Mutations in a minibinder designed against a stress-response A/B barrel protein

The starting design was a helical minibinder of 94 residues, modelled against a stress-response A/B barrel domain-containing protein from the Terrabacteria group. All structures and binding effects described here were computed, and none was measured in the laboratory.

Target sequence: MITSILRLQFKDGVNEAEIQRVLSIIERTAKAESVAFYSIGRYFGDPQEGFTHAYCVGIPDLTALDRYFREPAHREGDFQFIPLLAKLSQMTVLDDPDPDMLVKIAACRNAAVDPEWMALFDRIGKTDQA

Starting binder sequence: SGRRERARLAGELLPLVDRMARVGRRNGYSFVFPVLRRAREIAANDDVDGMRRNFGLSIKFFEFWADHYKENPEASSLLKQLAAVTREALEVVA

The two are predicted to dock like this:
Amino acid sequence: MITSILRLQFKDGVNEAEIQRVLSIIERTAKAESVAFYSIGRYFGDPQEGFTHAYCVGIPDLTALDRYFREPAHREGDFQFIPLLAKLSQMTVLDDPDPDMLVKIAACRNAAVDPEWMALFDRIGKTDQA
Amino acid sequence: SGRRERARLAGELLPLVDRMARVGRRNGYSFVFPVLRRAREIAANDDVDGMRRNFGLSIKFFEFWADHYKENPEASSLLKQLAAVTREALEVVA
């Protein structure tokens, strides 16, 4: 099982209706056949971190991960909601002991995620917080 | 011998990994971290089998990112150096 956990902070000026639309976009992506389980909602951690929402997706293996990245709704959804983010944190939980699993995940991602899609995340990676 | 060459190349590779990780954090290039982390781990532990299994793929990633981040000369230059040193290390253990 590959469990991806993402924590979200929205840009200033993103209102509640826009946030609810983003959660709906994420849920559409998370309903892919390749996803074994998901959870999406409000995040309650250290408020100084600035994250307000989070989601996770559980993906059984690398074959399912490849299908997940190749879902058209995944790319389309990311192009809609990622520009609204001030900050993104991504974490991976693995129950597979293979020491190379993170590199294999990166290879699956690079095979499907084109440079324009990657650039969406690079723009978030800039420090938007003081 | 091979051990001595690996030690020299690890001494070149580890500082480059650490510098690129700092550049990545500064610029939000989060995609680089899994490959940087694994390359650092392999080099720091003199993991010869890890070099044989992973450095071919690591080179491809470093070359891809050097082109992708070409508008950032610091990042692109570090990634090219990472590719070159990683290739040298793979050749030693091949």

The binder rested its second and third helices against a largely helical stretch of the target, from P99 to D122. At one end, binder R38 and R53 formed salt bridges with target D100, and binder N54 hydrogen-bonded to it. In the middle, binder L57 lay against target V103, and binder F61 covered target A106, A107 and N110. At the other end, binder F31 and F64 met target M118, while binder H68 and Y69 hydrogen-bonded to target D122. Each variant was built from the running best, initially this design, and compared with it. Mutations always refer to the binder.

N27S, in the first helix, came out behind in the prediction. The asparagine had only grazed target D122 and K126, whereas the serine made a backbone hydrogen bond to K126. That added bond does not explain the setback, and the starting design remained the running best.

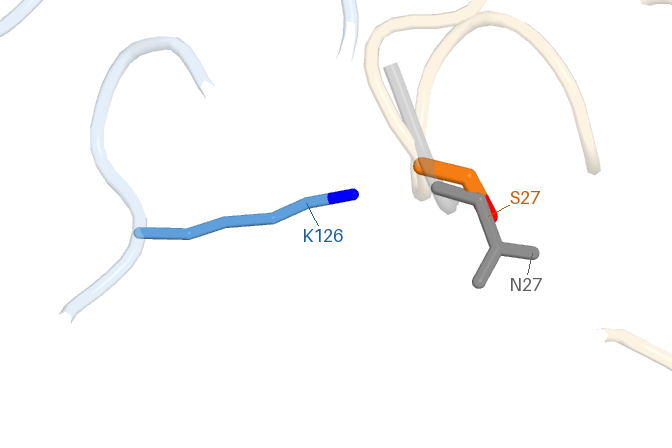
N27S beside target K126, with the old side chain in gray, the new one in orange and the target in blue. These views use one predicted model apiece and draw its polar contacts as dashes; the discussion ignores those that don't recur across predictions.

F61N, in the third helix, was predicted to be helpful. The phenylalanine had rested on target A106, A107 and N110. The asparagine kept contact with both alanines and hydrogen-bonded to N110 and to the backbone of target V103. Binder V35 and N54 also gained contact with V103, and binder L57 with target K104. A small amide probably suited this patch because it could pair with polar groups that a phenyl ring merely covers, while letting the helices settle closer. F61N was carried forward.

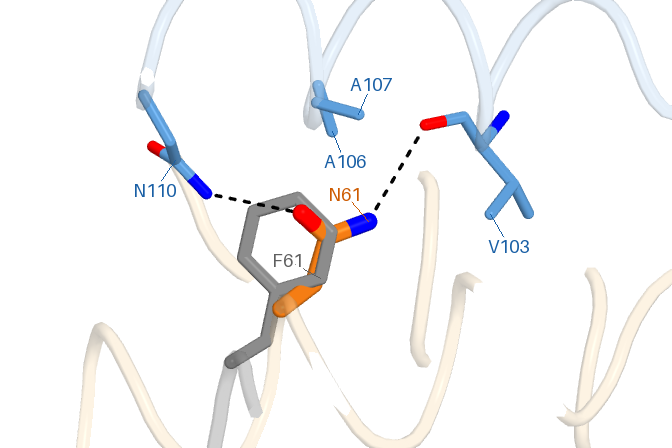
F61N with target V103, A106, A107 and N110.

N54E, also in the third helix, fell far behind in the prediction. The asparagine had hydrogen-bonded to target D100 and lain against both D100 and V103. The variant could not be placed reliably on the target, so its contacts are unknown. A likely cause is that glutamate brought a longer, negatively charged side chain up to an aspartate.

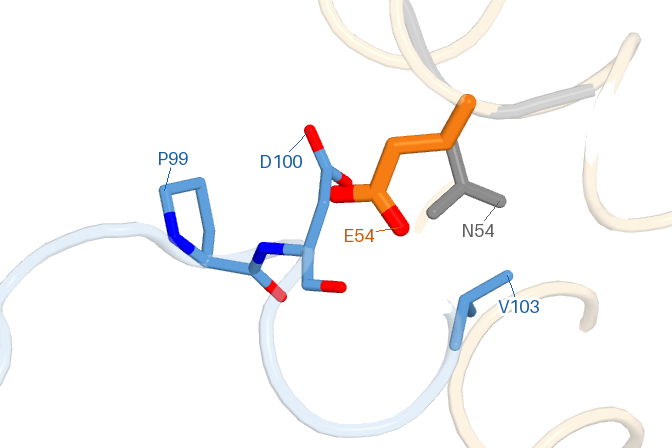
N54E, overlaid on the earlier design's pose, with target P99, D100 and V103.

F33L, in the second helix, came out ahead in the prediction. Neither residue had a consistent contact with the target, and the only change noted at the interface was that binder F31 lost its contact with target M118. The contacts therefore do not explain the gain, which may have arisen within the binder's own fold. The running best now carried F61N and F33L.

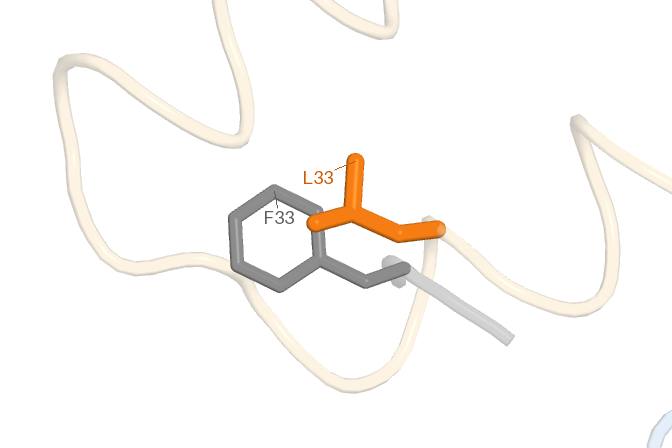
F33L, with no target residue near enough to be drawn.

N54D was predicted to be harmful. Aspartate is close to asparagine in size and still touched target D100, but the hydrogen bond and the contact with target V103 were gone, and two negative charges now sat close together. Taken with N54E, this suggests that an acid at position 54 is repelled by D100, where a neutral donor can bond to it.

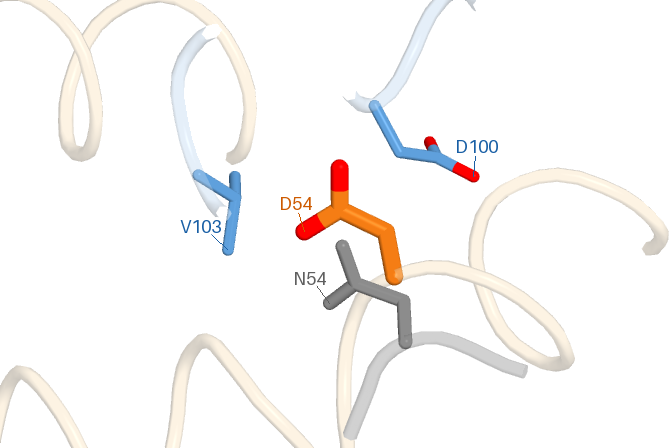
N54D with target D100 and V103.

Together, F31M, R53N and Y69I came out far behind in the prediction. In the running best, F31 lay against target R109 and F121, R53 only brushed target D100, and Y69 both touched and hydrogen-bonded to target D122. No dependable binding arrangement emerged for the variant. Removing two aromatic rings and the tyrosine hydroxyl from the same end of the interface may have been costly, but the three effects could not be separated.

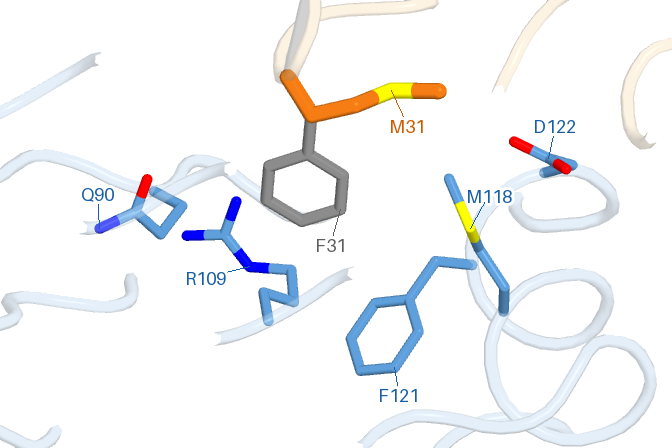
F31M, overlaid on the earlier design's pose, with target Q90, R109, M118, F121 and D122.

The combination of V35I, R38I and Y69N was predicted to be very harmful. V35 had touched target V103, R38 had lain along target P99 and V103 while forming a salt bridge with D100, and Y69 had bonded to target D122. The position of the variant on the target was too uncertain to read new contacts. Isoleucine cannot replace arginine's charge, and asparagine lacks tyrosine's reach, so both ends of the interface may have suffered, although no one mutation could be blamed.

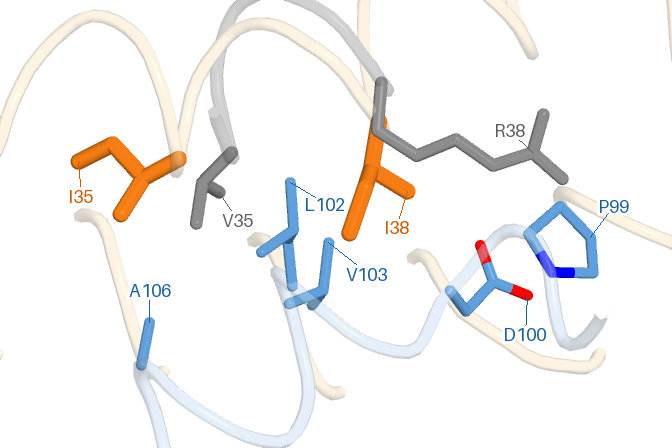
R38I and V35I, overlaid on the earlier design's pose, with target P99, D100, L102, V103 and A106.

F31K, in the second helix, also left the design far behind in the prediction. The phenyl ring had sat against target R109 and F121, and with lysine the complex had no trustworthy arrangement. An aromatic ring can pack against both an arginine and another ring, whereas lysine offers less flat surface and would bring a positive charge near R109. As a lone mutation, this pointed to F31 as an important anchor.

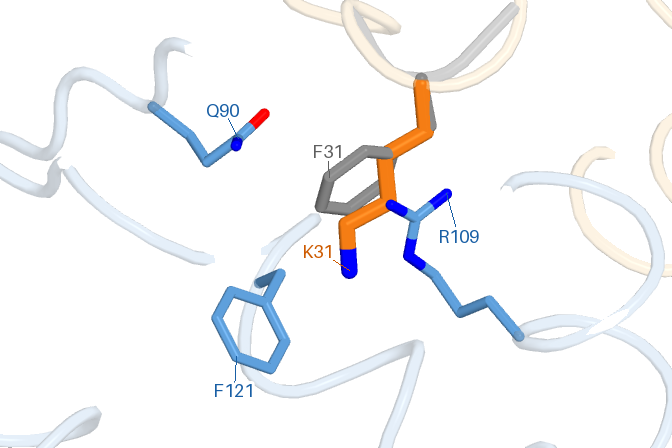
F31K, overlaid on the earlier design's pose, with target Q90, R109 and F121.

A variant with N54T, D67E and A83V came out ahead in the prediction. Threonine preserved the hydrogen bond to target D100 and the contacts with D100 and V103, consistent with position 54 suiting a small neutral donor. Position 67 in the third helix and position 83 in the fourth had no lasting target contact before or after. Elsewhere, binder Y29 gained contact with target D122, and binder V35 eased away from target V103. The gain could not be assigned to any one mutation, and all three joined F61N and F33L in the running best.

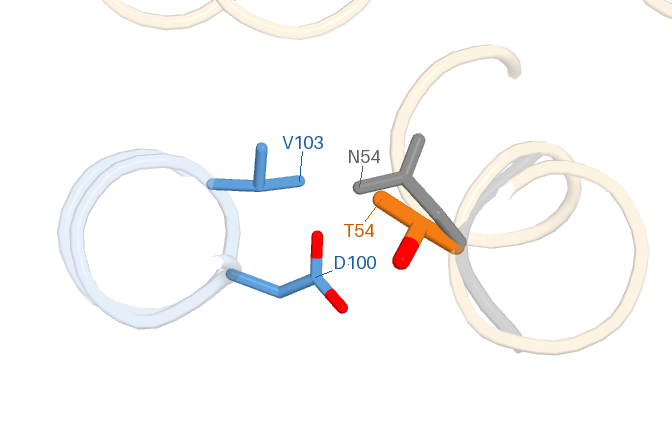
N54T with target D100 and V103.

V35Q, in the second helix, was predicted to be harmful. The valine sat just at the edge of contact with target L102, V103 and A106. Glutamine reached V103, but binder Y29 lost its contact with target D122. A longer side chain here may have shifted the binder slightly, and its amide would have found little to pair with among these nonpolar side chains.

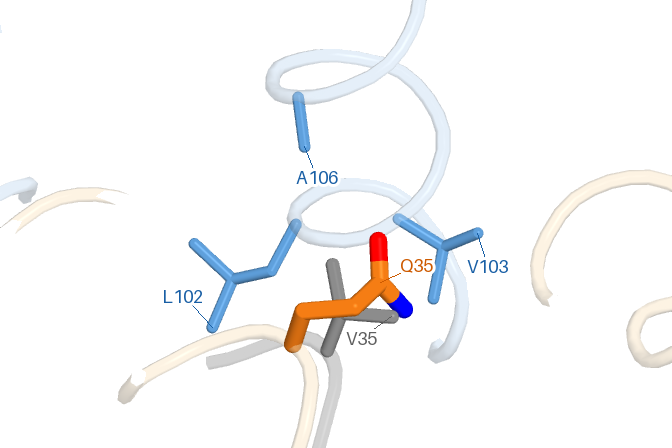
V35Q with target L102, V103 and A106.

N61Q, F64N and W65Y, all in the third helix, jointly fell far behind in the prediction. N61 had hydrogen-bonded to target N110 and the backbone of V103 and A107 while touching A106 and A107, and glutamine kept only the bond to V103. F64 had covered target N110 and M118, whereas asparagine scarcely reached N110. Tyrosine at 65 retained tryptophan's hydrogen bond to N110 and traded contact with A106 for M118. Binder L57 also lost target K104. The center of the interface thus thinned, though this variant alone could not show which mutation mattered most.

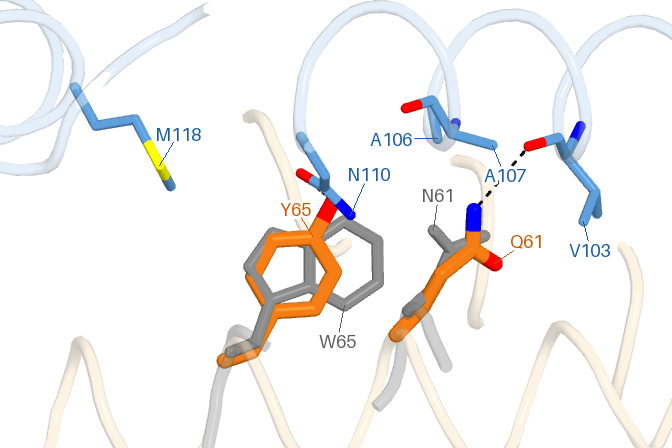
N61Q and W65Y with target V103, A106, A107, N110 and M118.

The set N27Q, I42F and R53Y was predicted to be strongly harmful. In the running best, N27 made a backbone hydrogen bond to target K126, I42 lay at the fringe of target D100, and R53 formed a salt bridge with D100. The variant found no convincing placement. Two new aromatic rings near D100 may have crowded that end of the site, but the cause remained unresolved.

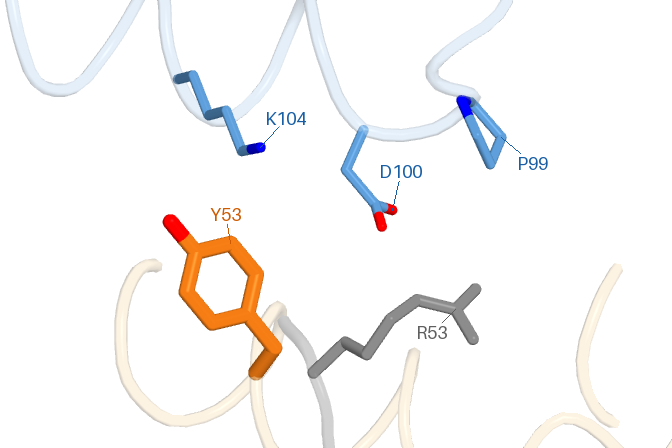
R53Y, overlaid on the earlier design's pose, with target P99, D100 and K104.

F64K was predicted to be harmless, coming out about level with the running best. The lysine gave up phenylalanine's contact with target M118, but still lay against target N110 and hydrogen-bonded to its backbone. Its long chain and polar tip apparently made up for the ring, so position 64 did not seem to need an aromatic residue. With no clear gain, F64 was kept.

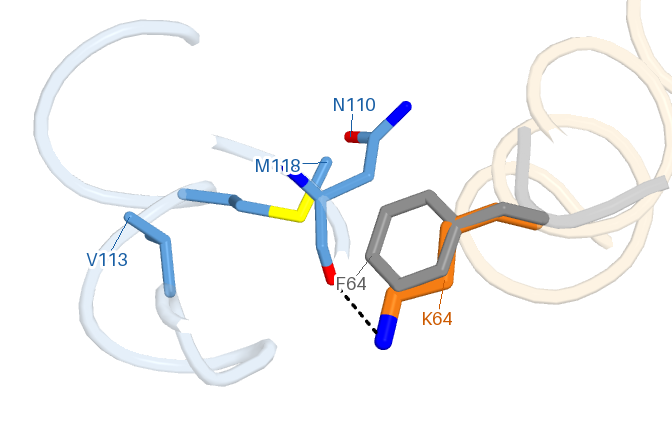
F64K with target N110, V113 and M118.

G28T, F31A and N61Q together came out far behind in the prediction. Threonine at loop position 28 made a hydrogen bond to the backbone of target D122, which glycine had only skimmed. Alanine at 31 lost target F121 and hardly reached R109. Glutamine at 61 kept contact with target A107 and the bond to N110, but lost A106 and the backbone bonds. The salt bridge from binder R53 to target D100 and the contact of binder W65 with target A106 also disappeared. The outcome fitted a need for the ring at 31 and the shorter amide at 61, without isolating either.

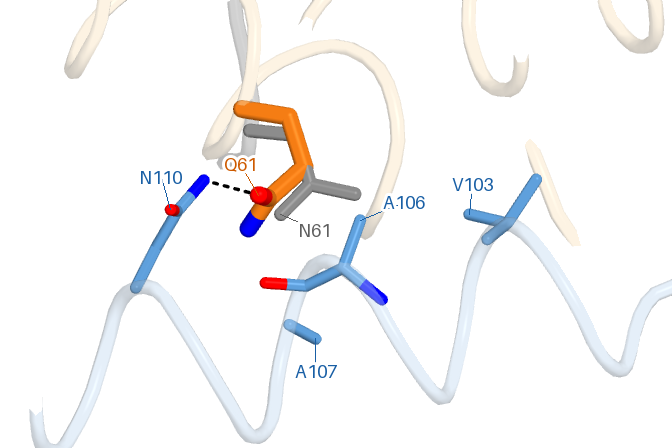
N61Q with target V103, A106, A107 and N110.

R53D, in the third helix, made little difference in the prediction. Arginine's salt bridge with target D100 was lost, and the aspartate had no regular target contact. That bridge thus appeared dispensable, perhaps because binder R38 and T54 also engaged D100. Unlike an acid at position 54, this one seemed to stay clear of the target's charge. The mutation was not adopted.

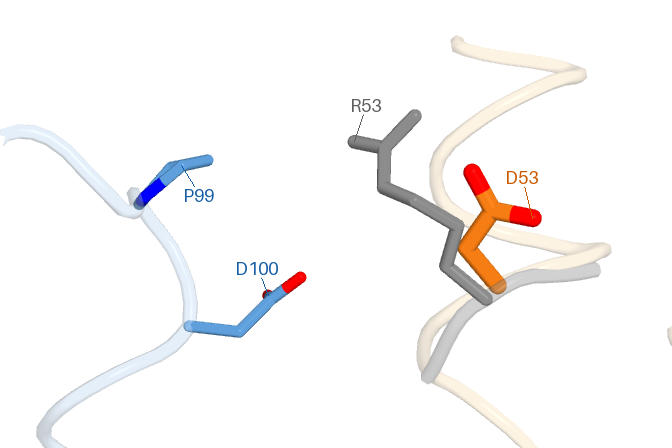
R53D with target P99 and D100.

W65Y on its own was predicted to be harmless. Like tryptophan, tyrosine touched and hydrogen-bonded to target N110, and it exchanged contact with target A106 for M118. Either aromatic donor seemed to serve. With F64K also tolerated, suspicion for the earlier N61Q, F64N and W65Y result fell more on N61Q, although F64N was never tested alone. W65 stayed in the running best.

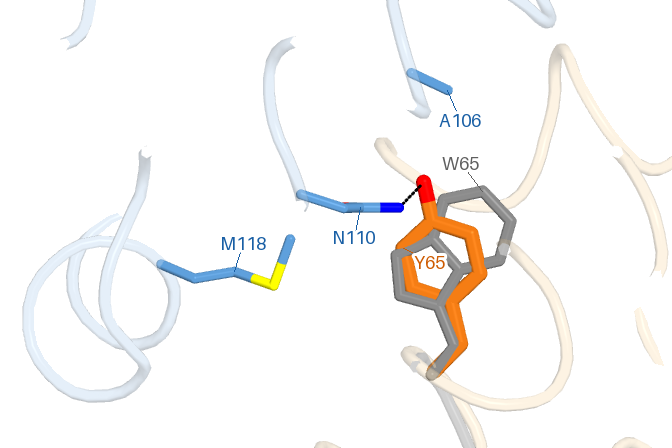
W65Y with target A106, N110 and M118.

F64P came out behind in the prediction. Proline lost the contact with target M118 and only just reached N110, although binder W65 picked up M118. Since lysine had been tolerated without touching M118, the likelier explanations were the weaker contact with N110 and proline's tendency to disturb a helix.

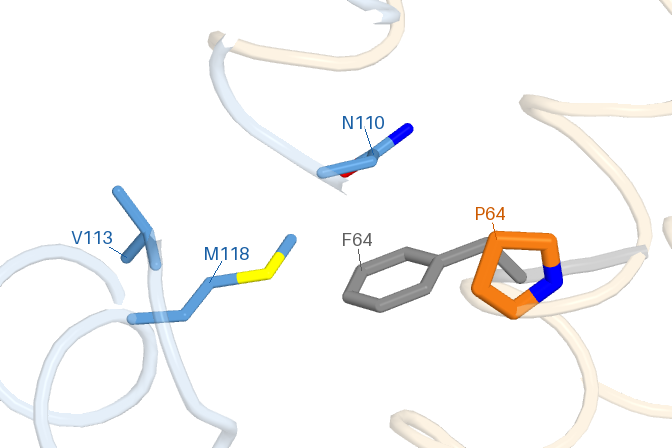
F64P with target N110, V113 and M118.

V35I on its own was predicted to be very harmful. Isoleucine pressed against target V103 and A106, which valine had only approached, while binder P34 lost its contact with target L102. As with glutamine, a larger residue gained contact locally and cost one elsewhere, suggesting that extra bulk here wedges the surfaces apart. These modest changes do not fully explain the size of the drop. V35I may also have contributed to the earlier result with R38I and Y69N.

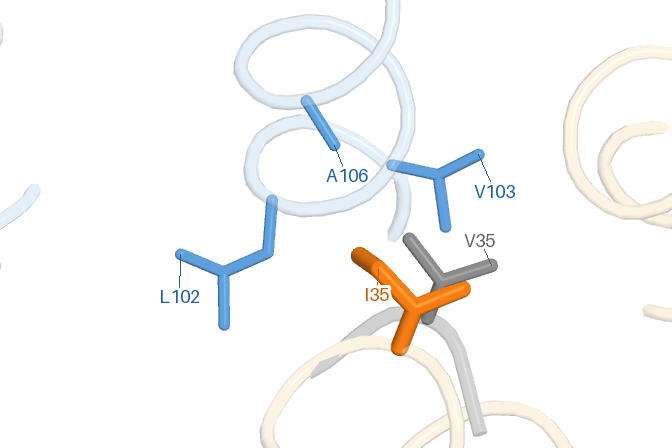
V35I with target L102, V103 and A106.

The best design overall carried F33L, N54T, F61N, D67E and A83V. It came out far ahead of the starting design in the prediction, and its interface was modelled with confidence.

Final binder sequence: SGRRERARLAGELLPLVDRMARVGRRNGYSFVLPVLRRAREIAANDDVDGMRRTFGLSIKNFEFWAEHYKENPEASSLLKQLVAVTREALEVVA

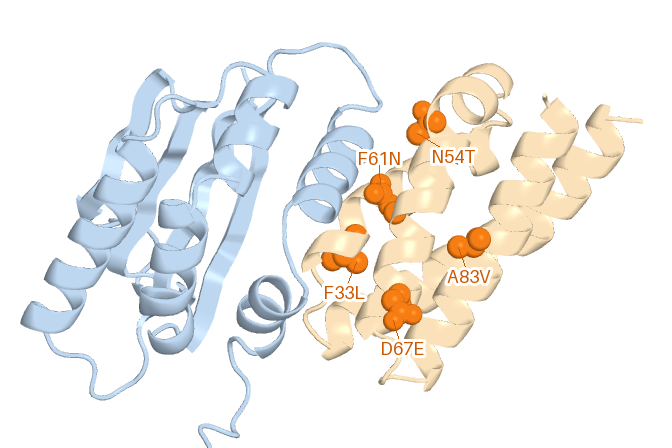
The final complex, with the target in pale blue, the binder in pale orange and the side chains that differ from the start as orange spheres.

For this target, the predictions favored a short amide at binder position 61, bonding to target N110 and the backbone of V103 and A107. They favored an aromatic ring at 31 against target R109 and F121, and a small neutral donor, threonine or asparagine, at 54 beside target D100. Position 65 accepted tryptophan or tyrosine against N110, position 64 accepted phenylalanine or lysine, and the salt bridge from 53 was optional. Binder R38 at target D100, L57 along target V103, and H68 and Y69 at target D122 completed the modelled interface, although none was tested alone. Away from the interface, leucine was preferred to phenylalanine at 33. The predictions argued against an acid at 54, lysine at 31, proline at 64, side chains larger than valine at 35 and, less certainly, glutamine at 61.